# Editing a nanobody against Schistosoma dihydrofolate reductase

A protein surface that mixes greasy and charged groups poses an awkward chemical problem: a binder has to cover the hydrocarbon without stranding the charges and backbone groups beside it. The site here, on dihydrofolate reductase from Schistosoma, is such a mixture, formed by a helix, a stretch of beta strand and nearby loops. The binder is a nanobody of 125 residues.

Target sequence: MEFFKSITTKAHPGLKNAVVMGRVTWESIPESFKPLKDRINIVVSSKLSHAPPCVQIVPNLNAAIDLLYNEEFSSIVDEVFIIGGHRLYEVS

Starting nanobody: QVQLVESGGGSVQAGGSLRLSCAASGYTVSDFNHGWFRQAPGKEREGVAALAPLFNLTYYADSVKGRFTVSLDNAKNTVYLQMNSLKPEDTALYYCAADPDLYIIRPYAYNWDYWGQGTQVTVSA

Every structure and every change in binding described here is a model's prediction, not an experimental observation. Residues are numbered sequentially along each chain, not by an antibody scheme.

In the starting model, the nanobody's CDR2 loop lies against the target helix carrying L61, N62, I65 and Y69, while framework residues make polar contacts with the target's D66 and N70. The CDR3 loop runs along the target strand from E79 to I82. Edits are always to the binder, and each mutant is made from and compared with the template, meaning the best design so far.

1. What does Y103R + R106T do in CDR3? Prediction: the pair is strongly deleterious. In the template, binder Y103 makes a backbone-to-backbone hydrogen bond with target I82, and binder R106 forms a salt bridge with target E79. The model cannot place the mutant with confidence, so there are no new contacts to read. Threonine cannot form that salt bridge, and arginine puts a charge where a ring was, but either edit could be responsible.

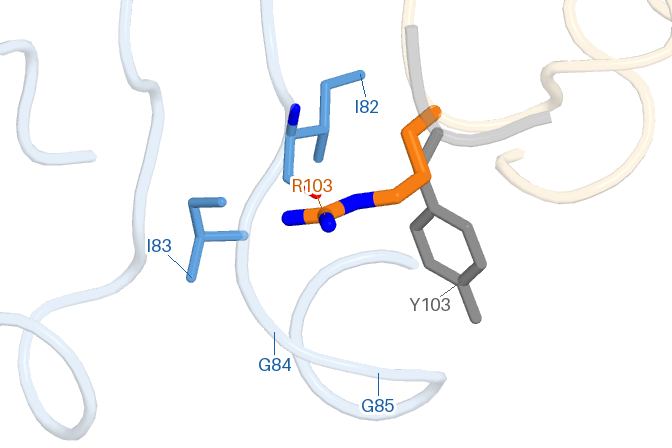
Y103R, laid onto the template's pose near target I82, I83, G84 and G85, with the old side chain in gray, the new one in orange and target residues in blue. These views use one predicted model apiece and draw its polar contacts as dashes; only those that persist from model to model count as bonds in the text.

2. How does L57K fare in CDR2? Prediction: the mutant binds far more weakly. Binder L57 rests against L61, N62 and I65 on the target helix, and with lysine there no reliable pose emerges. This is a single edit, so the loss belongs to position 57. The likely reason is that a charged amine is costly to bury on a largely hydrophobic patch.

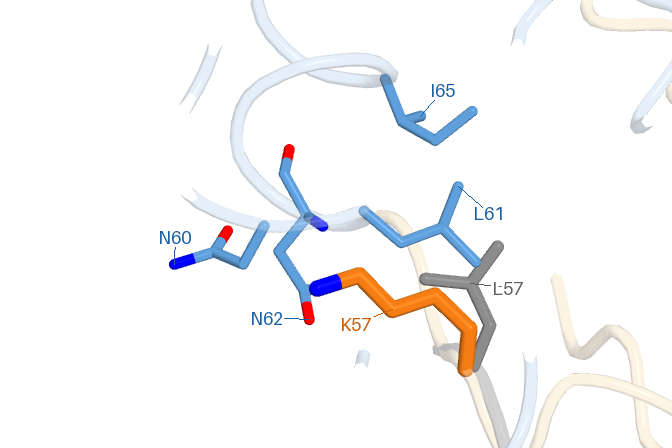
L57K, laid onto the template's pose beside target N60, L61, N62 and I65.

3. What follows from I105V + Y110P, both in CDR3? Prediction: this mutant scores far below the template. Binder I105 hydrogen-bonds to the backbone of target V80 and nestles against V80 and I82, while binder Y110 leans on target H12 and hydrogen-bonds to D78. The mutant's placement is uncertain. Valine shortens one hydrophobic contact, and proline removes a ring and hydroxyl while constraining the loop; their effects cannot be separated.

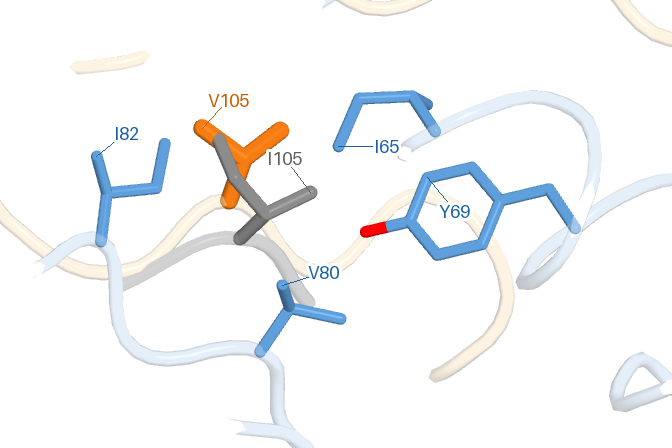
I105V, superimposed on the template's pose among target I65, Y69, V80 and I82.

4. Where does L57I + Y103L leave the design? Prediction: it is much less likely to bind, by the model. No dependable pose remains to show what becomes of binder 57's contacts with the target helix or binder 103's backbone bond to target I82. Both new side chains are hydrophobic, which suggests that shape matters too at one or both positions.

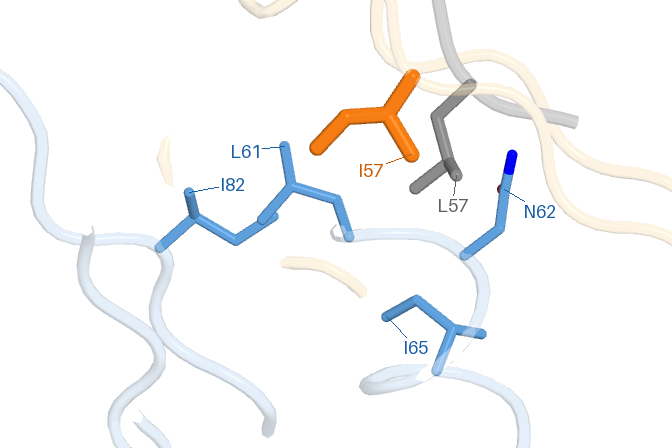
L57I beside target L61, N62, I65 and I82.

5. What is the effect of I105F? Prediction: it underperforms the template in silico. The binder's phenylalanine keeps the backbone pairing with target V80, but trades isoleucine's side-chain contacts with V80 and I82 for contacts with I65 and Y69, adding a backbone hydrogen bond to Y69. Binder R106 and Y110 also settle against target E79 and D78, respectively. These gains apparently do not repay the lost fit against the strand.

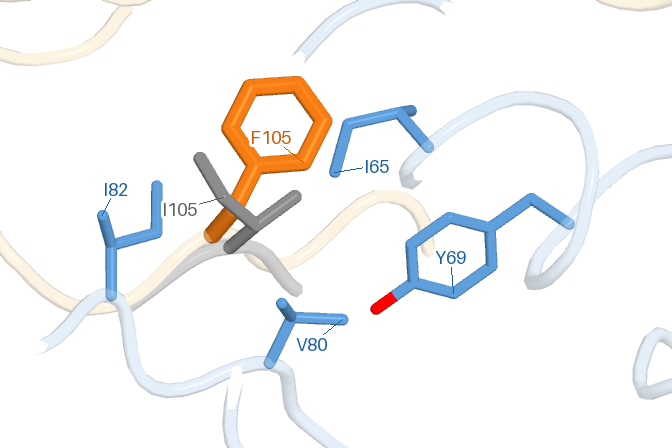
I105F among target I65, Y69, V80 and I82.

6. What happens with N56W + Y103V? Prediction: the combination is highly deleterious. Binder N56, in CDR2, has no persistent contact with the target, whereas Y103 pairs with the backbone of target I82. The model finds no convincing arrangement for the mutant. A bulky tryptophan might disturb CDR2, or valine might support the CDR3 pairing poorly, and this mutant cannot tell us which.

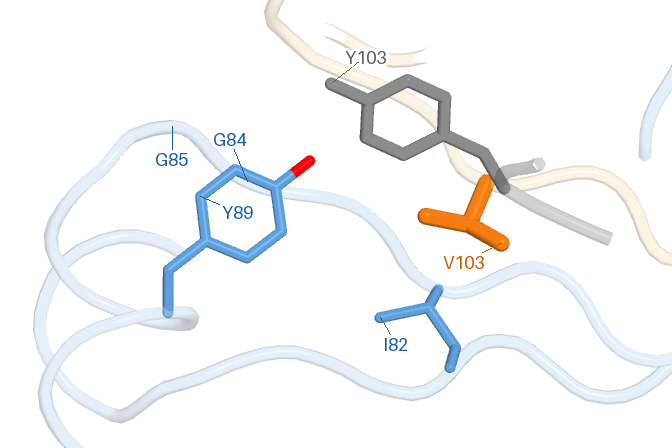
Y103V near target I82, G84, G85 and Y89.

7. How does the design respond to P53I in CDR2? Prediction: binding is much weaker. Neither proline nor isoleucine makes lasting contact with the target, yet the backbone hydrogen bond from binder T58 to target N62 disappears. Direct contacts do not explain a loss this large. One plausible inference is that proline's rigid ring holds CDR2 in a shape that suits the helix.

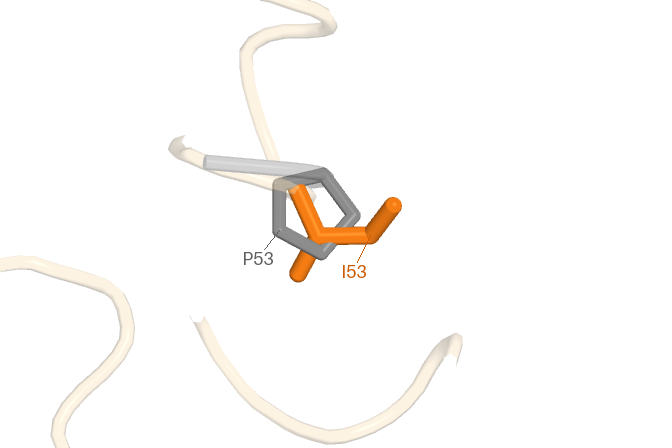
P53I, with no target residue close enough to be drawn.

8. And what about P107F in CDR3? Prediction: the edit is beneficial, and this mutant becomes the template. Like the proline, binder F107 lies against target Y69, but it offers a broader hydrophobic face. Around it, binder I105 gains contact with target I65, R106 with E79, and Y108 with Y69. Binder Y59 loses touch with target Y69, and N111 loses its hydrogen bond to E79. On balance, the ring seems to seat CDR3 more snugly between helix and strand.

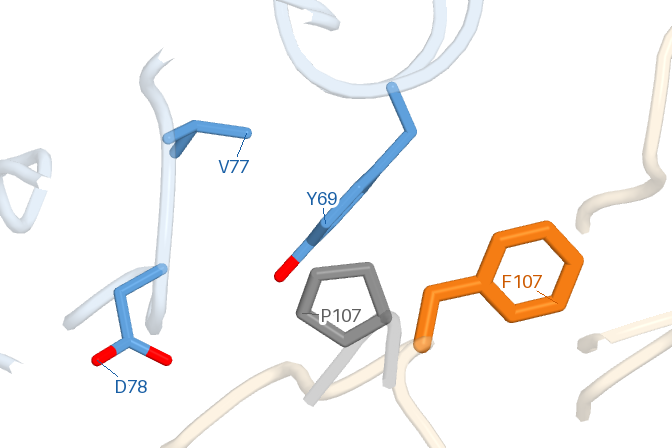
P107F beside target Y69, V77 and D78.

9. What does Y108G do next door? Prediction: the mutant scores below the new template. Binder Y108 rests on target Y69 and hydrogen-bonds to the backbone of S74 and V77, whereas glycine only grazes D78. Binder N111 recovers its bond to target E79, but T58 loses its bond to N62. Removing the side chain probably costs a useful anchor to the target's loop, and may also loosen CDR3.

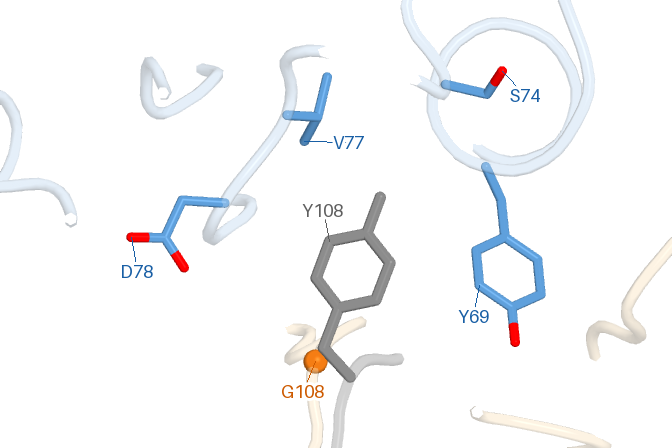
Y108G near target Y69, S74, V77 and D78.

10. How does L57N + N111K compare? Prediction: it underperforms by a wide margin in silico. Binder N57 hydrogen-bonds to target N62 but gives up leucine's hydrophobic contacts on the helix. In CDR3, binder K111 forms a salt bridge with target E79 and drops asparagine's hydrogen bond to D78. Backbone bonds from binder T58 to target N62 and from binder D62 to target N70 also go, as does I105's side-chain contact with V80. Whichever edit matters more, the new polar pairings do not appear to cover the losses.

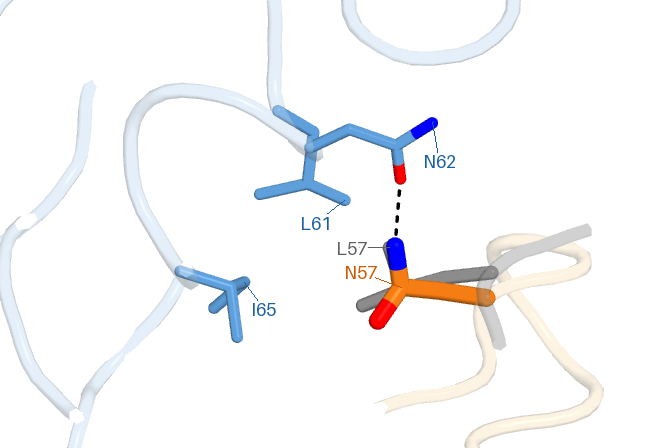
L57N beside target L61, N62 and I65.

11. What comes of L54Q + Y108H? Prediction: the mutant binds more tightly, so it takes over as the template, with P107F retained. In CDR2, binder Q54 gives up leucine's contact with target H86. Binder H108 keeps the hydrogen bond to the backbone of target V77 and lies against D78, letting go of S74 and Y69. Elsewhere, target Y69 gains a backbone hydrogen bond from framework G47 and contact with binder Y59, while losing a backbone bond from I105, and binder F107 now reaches target I65. The smaller ring at 108 may let its neighbors settle closer, but neither edit is tested alone, so the credit goes to the pair.

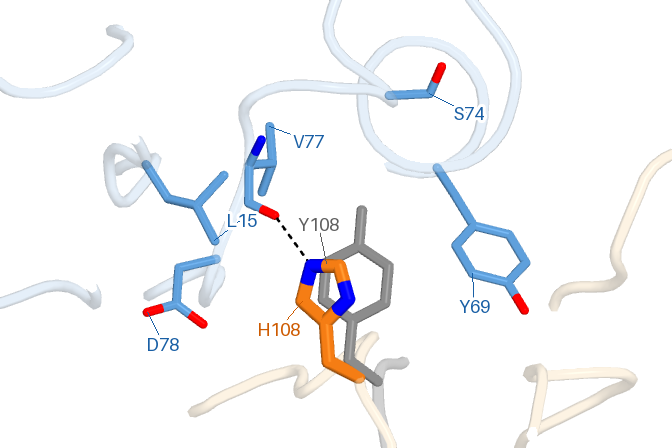
Y108H among target L15, Y69, S74, V77 and D78.

12. What is the result of Y103M + I105R? Prediction: the mutant is far less likely to bind, by the model. Both binder positions pair with the target strand, and I105 now touches target I65, V80 and I82. The mutant has no trustworthy pose. Arginine would bring a charge into that hydrophobic cluster, a plausible penalty, though methionine at 103 may contribute.

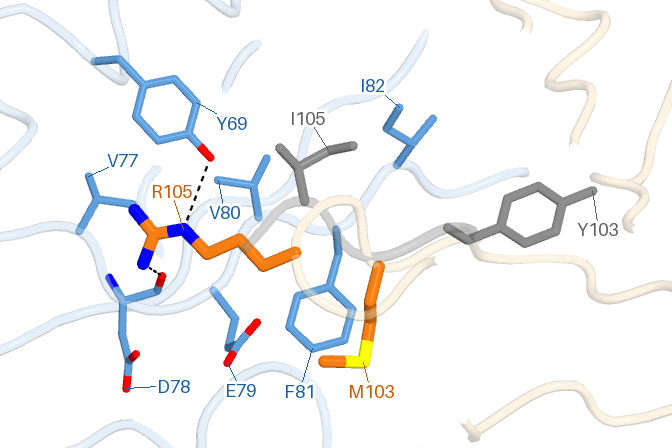
Y103M + I105R near target Y69, V77, D78, E79, V80, F81 and I82.

13. How does Y59F + I105T turn out? Prediction: it scores well below the template. Binder Y59, in CDR2, covers target I65 and Y69, and phenylalanine removes only its hydroxyl. Threonine at 105 keeps isoleucine's branching but is shorter and more polar. The model cannot settle on a pose; a poor match to target I65, V80 and I82 is a reasonable suspect, but an unconfirmed one.

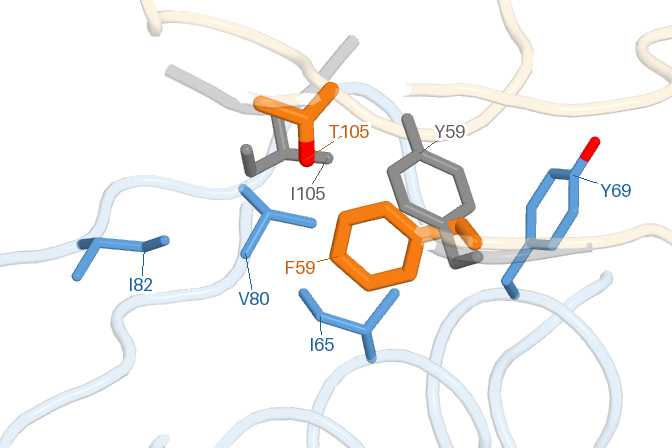
Y59F + I105T, laid onto the template's pose with target I65, Y69, V80 and I82.

14. What does Y103F + F107L bring? Prediction: binding weakens sharply. Binder F103 preserves the backbone bond to target I82. Binder L107 still touches target L68, Y69, V77 and V80, but misses I65, which phenylalanine reaches, and R106 no longer lies as closely against target E79. These changes look modest for so large a drop. The smaller side chain at 107, the missing hydroxyl at 103, or both could matter.

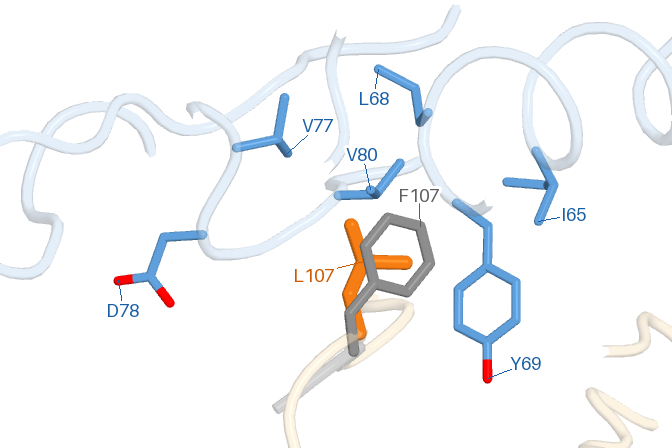
F107L among target I65, L68, Y69, V77, D78 and V80.

15. What about L57M + I105P? Prediction: the pair is severely deleterious. Binder L57 and I105 both touch target I65 in the template, and the mutant cannot be positioned reliably. Proline lacks a backbone NH, so it may disrupt the pairing with target V80. Methionine is hydrophobic but more flexible than leucine, and its share of the loss is unknown.

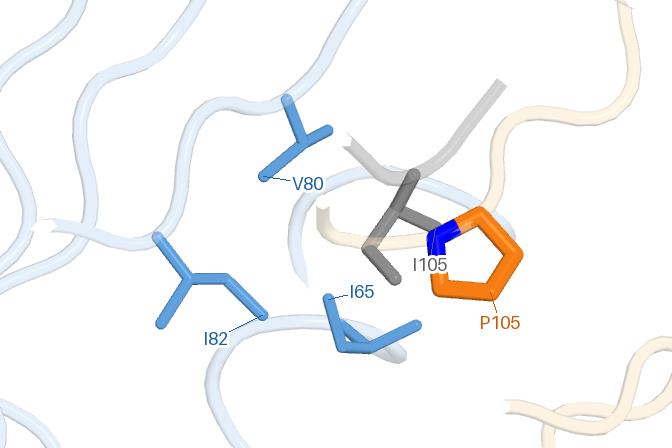
I105P, superimposed on the template's pose near target I65, V80 and I82.

16. How does CDR2 respond to L57Y + T58Q? Prediction: the mutant is less likely to bind, by the model. Binder Y57 keeps contact with target L61, N62 and I65 and adds a hydrogen bond to N62, while Q58 loses threonine's faint touch on N62. Binder Y59 gains contact with target D66 and a hydrogen bond to N70, and I105 regains its backbone bond to Y69. However, binder G47 loses its bond to target Y69, I105 its side-chain contact with V80, and F107 its reach to I65. The pair seems to gain polar contacts at the expense of CDR3's hydrophobic fit.

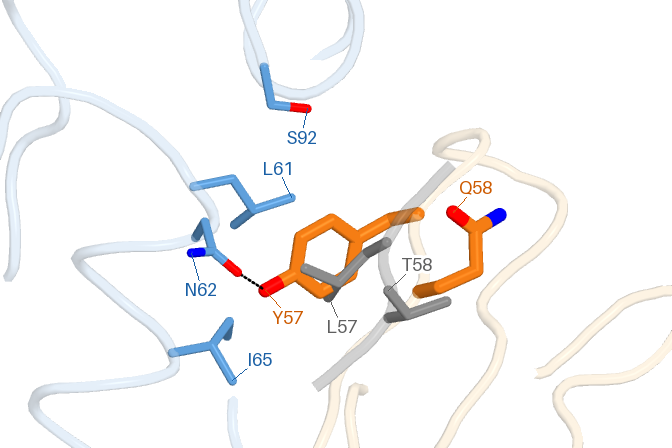
L57Y + T58Q near target L61, N62, I65 and S92.

17. What is the effect of F107I? Prediction: it binds more weakly than the template. Binder I107 still touches target Y69, V77 and V80 but no longer reaches I65 or L68, and the backbone bond from binder G47 to target Y69 is lost. This single edit suggests that hydrophobicity alone is not enough here: phenylalanine spans the space between helix and strand, and isoleucine falls short.

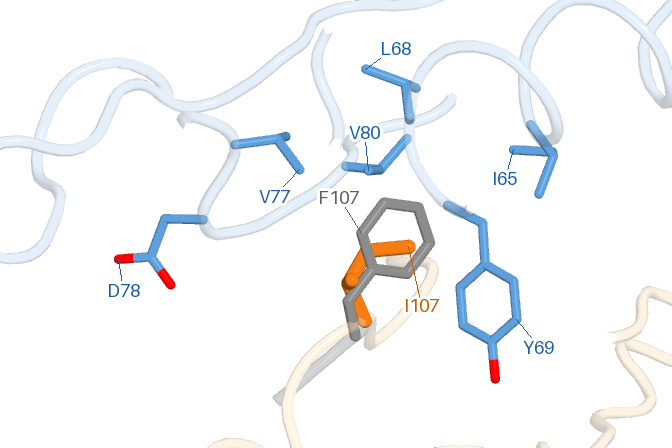
F107I among target I65, L68, Y69, V77, D78 and V80.

The best design overall is mutant 11, which carries L54Q + P107F + Y108H. It is predicted to be far better than the starting nanobody, and its interface is modelled with confidence.

Final nanobody: QVQLVESGGGSVQAGGSLRLSCAASGYTVSDFNHGWFRQAPGKEREGVAALAPQFNLTYYADSVKGRFTVSLDNAKNTVYLQMNSLKPEDTALYYCAADPDLYIIRFHAYNWDYWGQGTQVTVSA

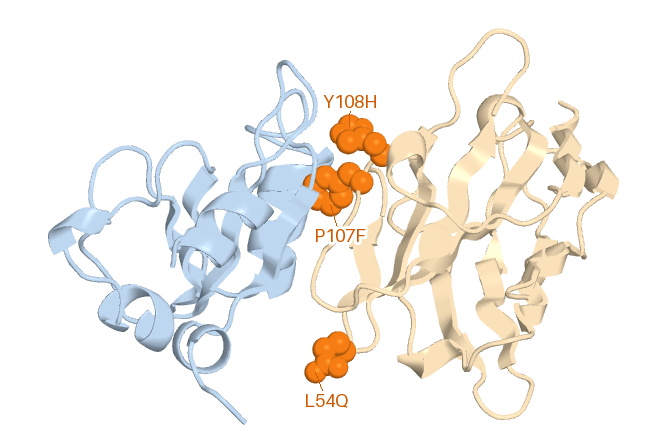
The whole final complex, with the target in pale blue, the binder in pale orange and the side chains that differ from the start as orange spheres.

What does this target want from a binder? The predictions favor close hydrophobic cover of its L61, I65, L68, Y69, V77, V80 and I82. That means an aromatic ring at binder 107, isoleucine at 105 and leucine at 57, with F55 and Y59 completing the cover. They also favor keeping the backbone pairing of binder Y103 and I105 with the target strand. Every mutant that replaces Y103 fares much worse, although each carries a second edit.

Around this core, the favored design supplies polar partners: binder R106 for target E79, K65 for D66, Y110 and N111 for D78, and framework backbone bonds to Y69 and N70. Position 108 appears to suit a ring that can hydrogen-bond to the backbone of target V77, with histidine alongside Q54 the best combination tried.

The predictions argue against a charge at binder 57, a bulky ring at 105, a smaller side chain at 107, glycine at 108 and the loss of P53, which may shape CDR2. They also caution, from paired edits, against polar residues or proline at 105, and against trading hydrophobic fit for an extra hydrogen bond or salt bridge.